# Reshaping a minibinder for dihydrofolate reductase

One tyrosine on a loop of dihydrofolate reductase touched all three helices of a 63-residue minibinder. Around it, the target offered a mix of hydrophobic side chains and positively charged lysines.

Target sequence: MNISLIAAISKNLVIGYKNKIPWYLPEDLKWFKQKTINKNIIMGRLTWESIKKKPLPMRKNIVISSNEIKQEGIIWADSISNAIISAQYNQEIMIIGGAKIYKEMLFYANKLYLTHIDIDIVGDAYFPEYKLYPYWKTLFRKKNTKNKMNPYNYSFEILSR

Starting binder: MKVLTEEDAAAVNALLASVFSRKGGRANSADKEEARKLYEIFSKADDDDHLAYLSFFSEVINQ

Computed backbone of the complex, before any changes:
Amino acid sequence: MNISLIAAISKNLVIGYKNKIPWYLPEDLKWFKQKTINKNIIMGRLTWESIKKKPLPMRKNIVISSNEIKQEGIIWADSISNAIISAQYNQEIMIIGGAKIYKEMLFYANKLYLTHIDIDIVGDAYFPEYKLYPYWKTLFRKKNTKNKMNPYNYSFEILSR
Amino acid sequence: MKVLTEEDAAAVNALLASVFSRKGGRANSADKEEARKLYEIFSKADDDDHLAYLSFFSEVINQ
């Protein structure tokens, strides 16, 4: 079973502020779609709310919430364990947020898809301190220079263990 | 994103910076007007990968 985390993070590990993404980076949105399409995605309730409670197309949408969700295109789970059980067999499981779910799943993850955004920014939601855990190997890294559409320097990285 | 321009992307980043530079992330009337414009533009793009930004624009409008 392959469990992966996918996130865009600032230099100071910020992933959000006021339940919003504090940057707009269209190339990151393309990366996210490319890496999640046709896979299982697991998210927490706040992340689901932040995408207007709409299922992302061509992905198996699993939402973890203590309160039951009855909605077409959404699979409700009351725990991380039940979310994993609901995932389609033999397909990668992509954890897409939020901070609590990332923190709980990091220990079990064998792959990280990270977008490093080259800024320090004020935030209230953070990606866990993954570098404190040894044995991550870089499988892929691509650096990108800012331009008018993507006004930050950023890099894509895939880590595995 | 065929319907989204460099100016649209710059406007989104400017709106984010404007709203989040204020204590508590509060929008002013100029922020709300810009959010209305961006909501219309991004809604017409019909791209589900922008749902979080549509949500943000909507919240700014309704402050």

Every structure and binding change described here was predicted by a computational model, not observed. Each trial was compared with the parent, the best design up to that point. Replacements were always in the binder, and the residues they touched belong to the target.

## Trial 1: L16M/Y53F

Binder L16 rested against target P22 and W23. Binder Y53 touched W23, Y24 and L29 and hydrogen-bonded to the W23 backbone. Predicted affinity fell sharply.

Both new side chains kept their packing partners, but phenylalanine lacks tyrosine's hydroxyl, so the hydrogen bond vanished. That loss was a likely cause, though the methionine may have contributed.

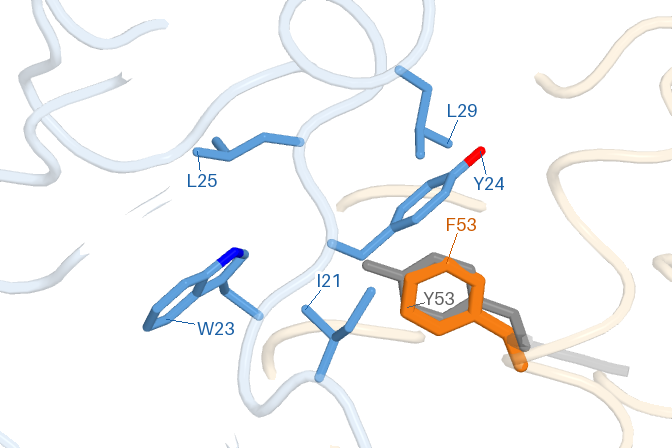
Y53F beside target W23, Y24 and L29, with the old side chain gray, the new one orange and target residues blue. Only one of the repeated predictions is pictured each time, with dashes for its possible hydrogen bonds; the text goes by what most predictions agree on, which may be fewer bonds.

## Trial 2: E6W/N13M/L16V/F56W

Binder E6 lay against target K148 and M149, L16 against P22 and W23, and F56 against K20. Binder N13 touched Y24 and P151 and hydrogen-bonded to the Y24 backbone. The set was predicted to be very harmful.

No reliable pose emerged. Methionine cannot reproduce asparagine's amide hydrogen bond, but any of the four replacements could have been responsible.

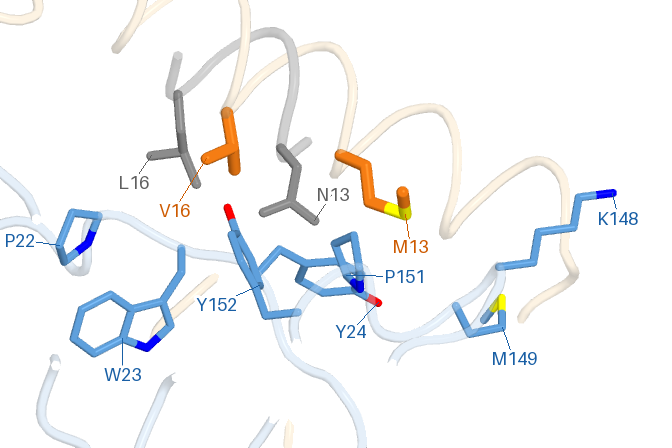
N13M and L16V near target P22, W23, Y24 and P151.

## Trial 3: T5I/F56D

Binder T5, in a loop, grazed target M149, while F56 on helix 3 leaned on K20. The variant underperformed badly in silico.

It could not be placed with confidence. Perhaps a small, charged aspartate was a poor substitute for a ring lying against lysine's hydrocarbon stem.

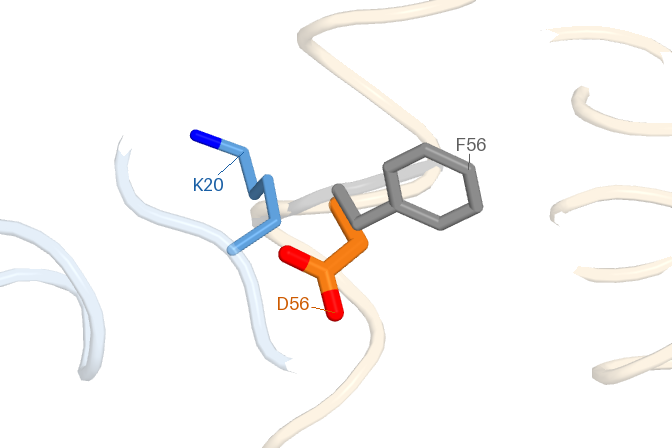
F56D beside target K20, with the variant laid onto the parent's pose.

## Trial 4: E6H/V12E

On helix 1, binder E6 contacted target K148 and M149, and V12 contacted Y24. Predicted affinity was far lower.

The binding pose was uncertain. One possible cost was burying a charge beside the target tyrosine, where valine had offered a nonpolar surface.

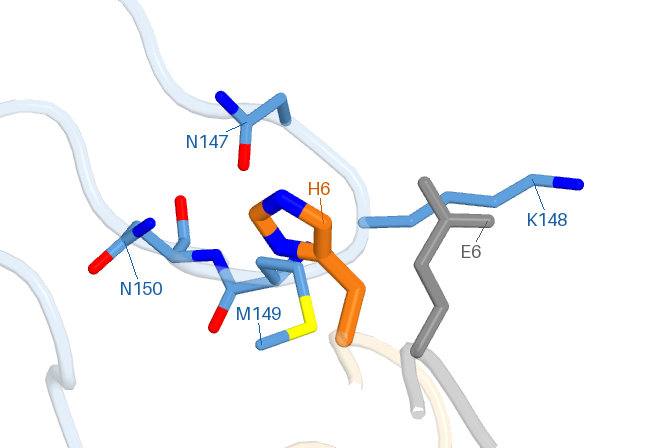
E6H near target K148 and M149, overlaid on the parent's pose.

## Trial 5: H50N/E59S

Binder H50 hydrogen-bonded to target Y24 and touched L29, while E59 formed a salt bridge with K20. The pair was predicted to be harmless, but without a gain the parent stayed.

Both new side chains only brushed their partners, suggesting that the original interactions added little on balance.

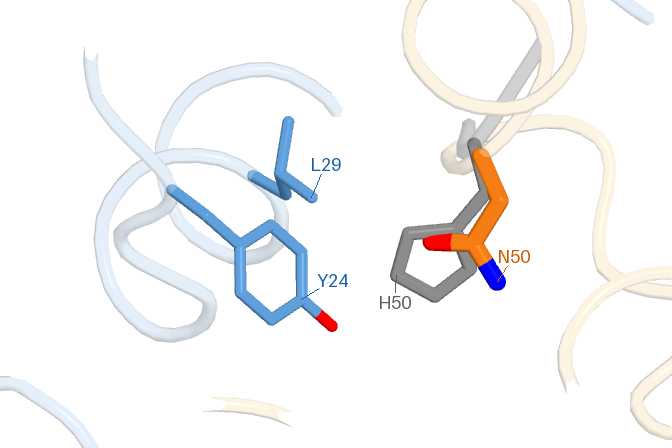
H50N beside target Y24 and L29.

## Trial 6: A52V/S55L

Binder A52 skimmed target I21, S50 and I51, and S55 met K52. The predicted effect was negative.

Valine now pressed against target I21 and S50, and leucine against S50 and K52. The added contacts did not explain the decline.

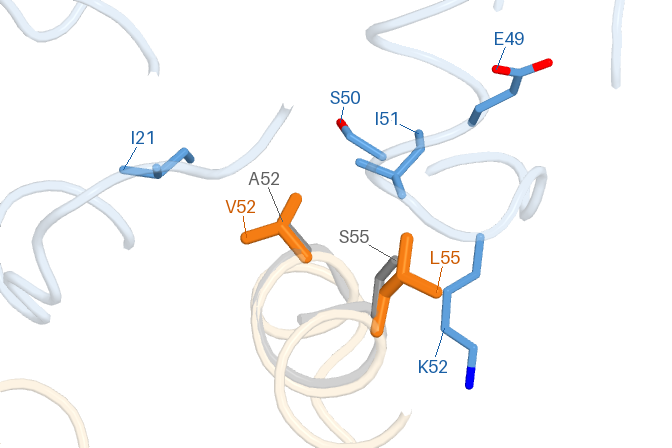
A52V and S55L near target I21, S50 and K52.

## Trial 7: E6A/D48E

Binder E6 sat against target K148 and M149, and D48, early in helix 3, against P57. Predicted affinity rose, and this variant became the parent.

Both positions kept their partners, and binder D49 gained contact with target L29. Glutamate's longer reach may have suited this basic region, but the contacts offered no clear explanation.

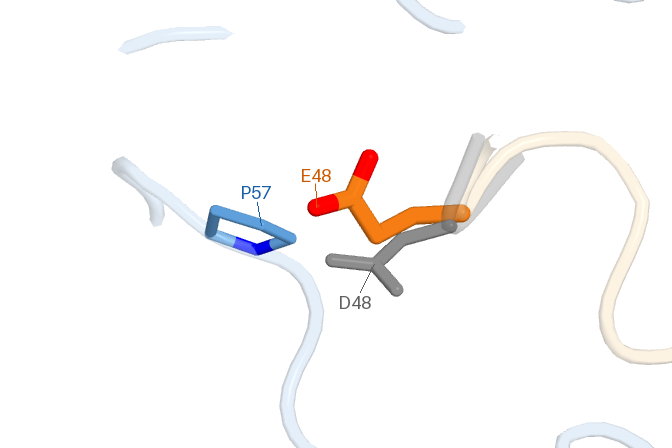
D48E beside target P57.

## Trial 8: L4P/F20L

Binder L4 lightly touched target Y24 and M149, while F20 nestled among Y17, K18, K20 and P22. The variant outperformed the parent in silico and took its place.

Both new residues kept those contacts. Binder R22 gained a backbone hydrogen bond to target K18, although L16 and E59 lost some packing. The smaller leucine may have let the neighboring binder loop settle closer.

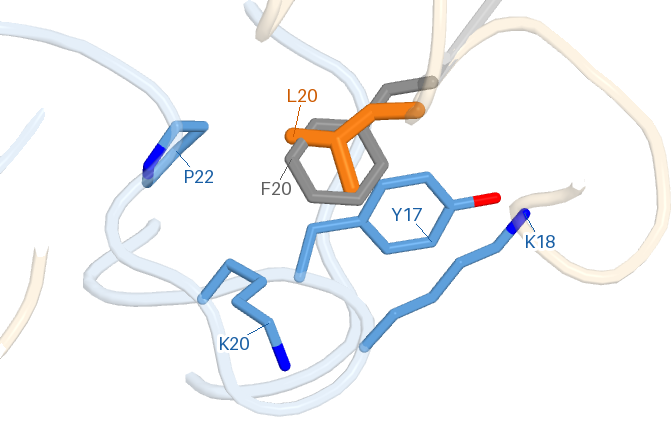
F20L among target Y17, K18, K20 and P22.

## Trial 9: A6E/E48D/N62K

Binder A6 touched target K148 and M149, and N62 had no consistent partner. By now, binder E48 formed salt bridges with K33 and R59 and lay against L56 and P57. Predicted affinity was essentially unchanged, so the parent was kept.

Binder D48 paired with target K54 instead, while D49 picked up K33. This exchange may explain why undoing the replacements of trial 7 cost little here.

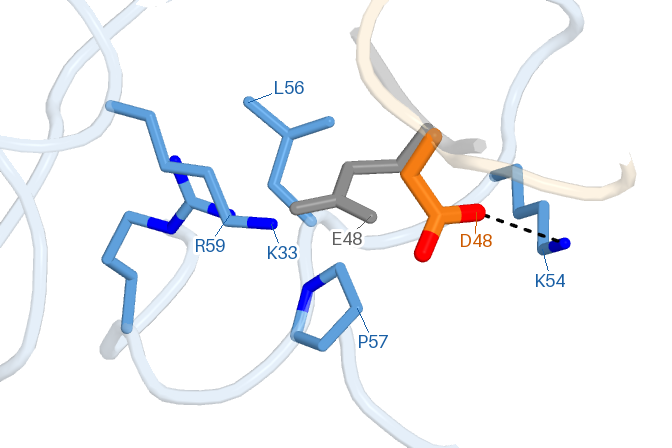
E48D near target K33, K54, P57 and R59.

## Trial 10: D8E/D49T/A52P

Binder D8 had no stable contact, D49 touched target L29, and A52 grazed I21, S50 and I51. The combination was predicted to be helpful and was carried forward.

Threonine contacted target L29 and K33, proline fitted against I21 and I51, and binder E8 stayed free. Compact side chains with some nonpolar surface plausibly suited this patch. Valine at 52 had been part of an unfavorable pair, so shape may have mattered too.

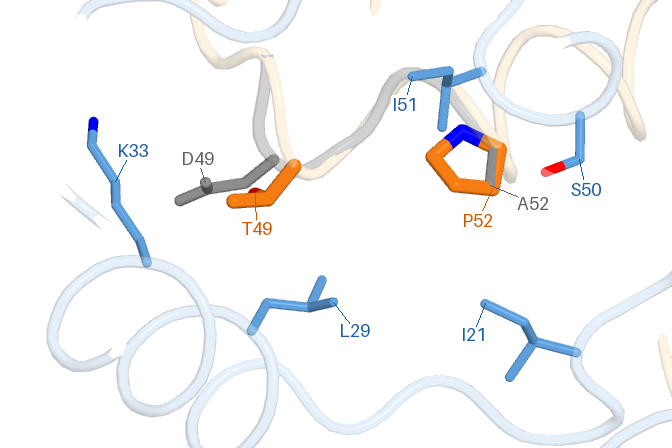
D49T and A52P near target I21, L29, K33 and I51.

## Trial 11: S21G/A45M/S58E/N62K

Binder S58 just reached target K52, while S21, A45 and N62 made no lasting contact. Predicted affinity was higher, and all four replacements entered the parent.

Binder E58 formed a salt bridge with target K52, and L20 and H50 regained packing with K20 and Y24, respectively. The other three new residues had no steady partners, making the charge pair a likely contributor, though it was never tested alone.

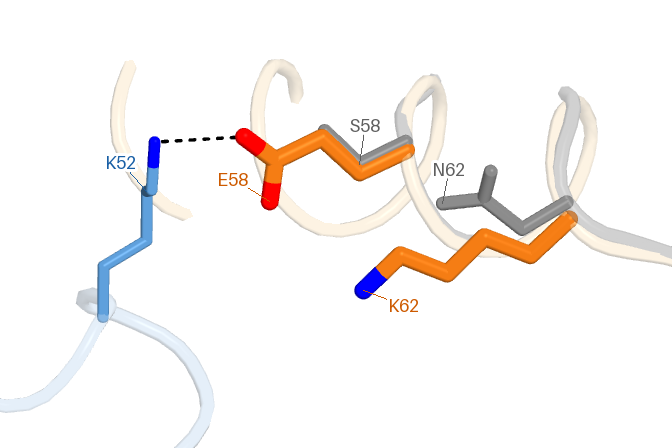
S58E and N62K, shown with target K52.

## Trial 12: A6T/A9G/L51F/Y53D

Binder A6 met target K148 and M149, A9 met Y24 and M149, and L51 met I51, K52 and K54. Binder Y53 lay among I21, W23, Y24 and L29, hydrogen-bonded to the W23 backbone. The predicted effect was strongly negative.

Threonine kept its partners, but glycine hardly reached the target and phenylalanine retained only K52. Aspartate gave up the ring's packing and the hydrogen bond. These losses probably outweighed the contacts gained elsewhere.

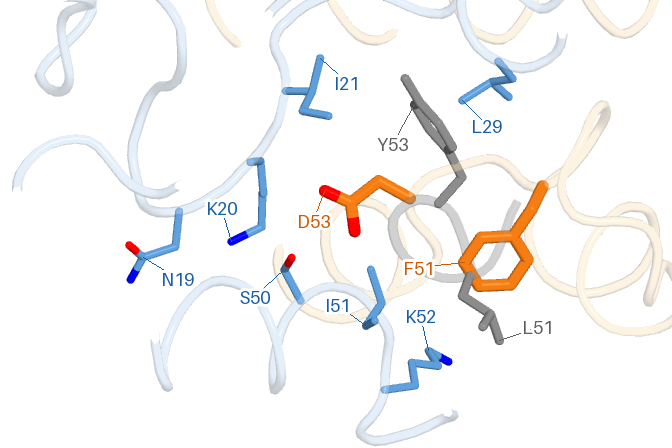
L51F and Y53D near target I21, L29, I51 and K52.

## Trial 13: A9W/N13D/G24S/P52T

Binder A9 and N13 both touched target Y24, with N13 bonding to its backbone. Binder G24 brushed K18, and P52 contacted I21 and I51. Predicted affinity fell steeply.

No trustworthy pose was found. Tryptophan may have been too large for alanine's space, and aspartate lacks asparagine's hydrogen-bond donor.

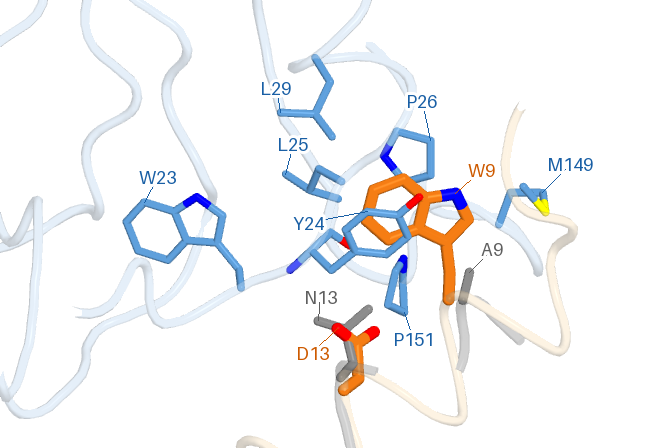
A9W and N13D near target Y24, M149 and P151, superimposed on the parent's pose.

## Trial 14: G25Y/F42Y/F56D/E58Q

Binder G25 grazed target K18, F42 touched Y24, F56 leaned on K20, and E58 paired with K52. This variant underperformed by a wide margin in silico.

Binder Y25 found no steady partner, Y42 added a hydrogen bond to target Y24, and D56 still touched K20. Glutamine turned the K52 salt bridge into a hydrogen bond. Losing that charge pair, the ring at 56, or both may have been responsible.

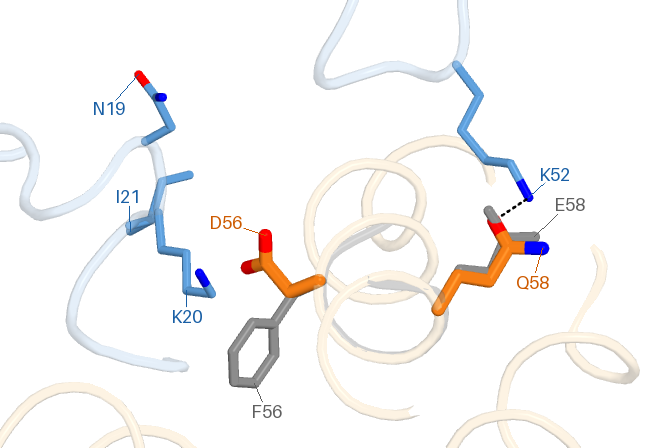
F56D and E58Q near target K20 and K52.

## Trial 15: A6V/Y53I

Binder A6 contacted target K148 and M149, while Y53 spanned I21, W23, Y24 and L29. The pair was predicted to be highly harmful.

Valine kept only target K148, and isoleucine only Y24. A short, branched side chain apparently could not fill the tyrosine's space, and it offered no hydrogen bond to W23.

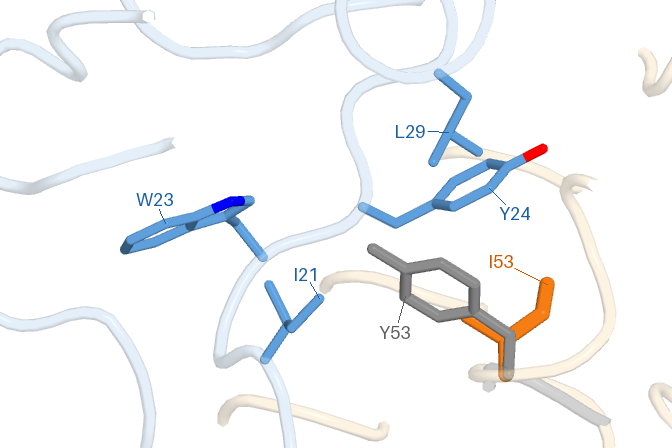
Y53I beside target I21, W23, Y24 and L29.

## Trial 16: Y53N/E58K

Binder Y53 supplied ring packing and the bond to the target W23 backbone, and E58 the salt bridge to K52. Predicted affinity was much lower.

Asparagine, though polar, lost the hydrogen bond and touched only target Y24. The new lysine put a positive charge beside K52, probably adding repulsion to the lost packing.

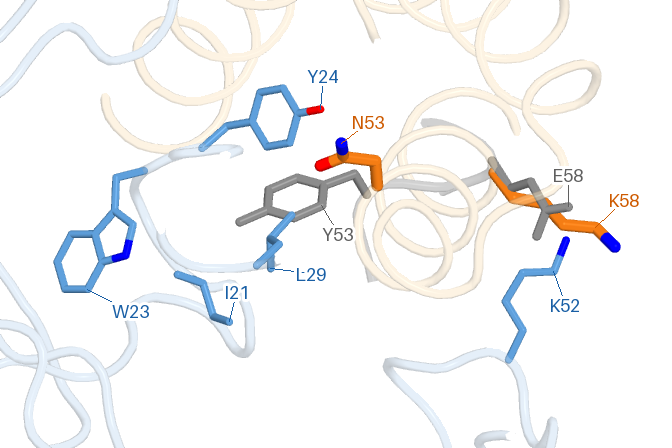
Y53N and E58K near target W23, Y24 and K52.

## The final design

The best design came from trial 11 and carried L4P/E6A/D8E/F20L/S21G/A45M/D48E/D49T/A52P/S58E/N62K. Its predicted affinity was far higher than the starting binder's, and its interface was modelled with confidence.

Final sequence: MKVPTAEEAAAVNALLASVLGRKGGRANSADKEEARKLYEIFSKMDDETHLPYLSFFEEVIKQ

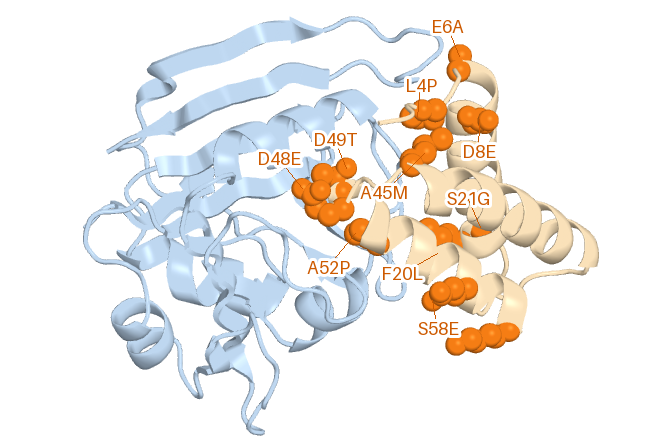
The final complex, with the target pale blue, the binder pale orange and side chains that differ from the start as orange spheres.

## What this target wants from a binder

The predictions favored tyrosine at binder position 53, with its ring against target I21, W23, Y24 and L29 and its hydroxyl bonded to the W23 backbone. Every variant replacing it fared far worse, though each carried other replacements. The same held for F56, against target K20, and for A9, V12 and N13, which surrounded target Y24 with small nonpolar groups and a hydrogen-bonding amide.

The preferred designs also placed binder leucines at 16, 20 and 51 against target W23, Y17 and I51, respectively, and compact T49 and P52 against L29 and I21. Glutamates at 48 and 58 complemented target K33, R59 and K52, whereas binder H50 and E59 appeared replaceable.

The predictions argued against large added bulk or negative charge beside target Y24, a positive charge facing target K52, and loss of the binder's aromatic rings at 53 and 56.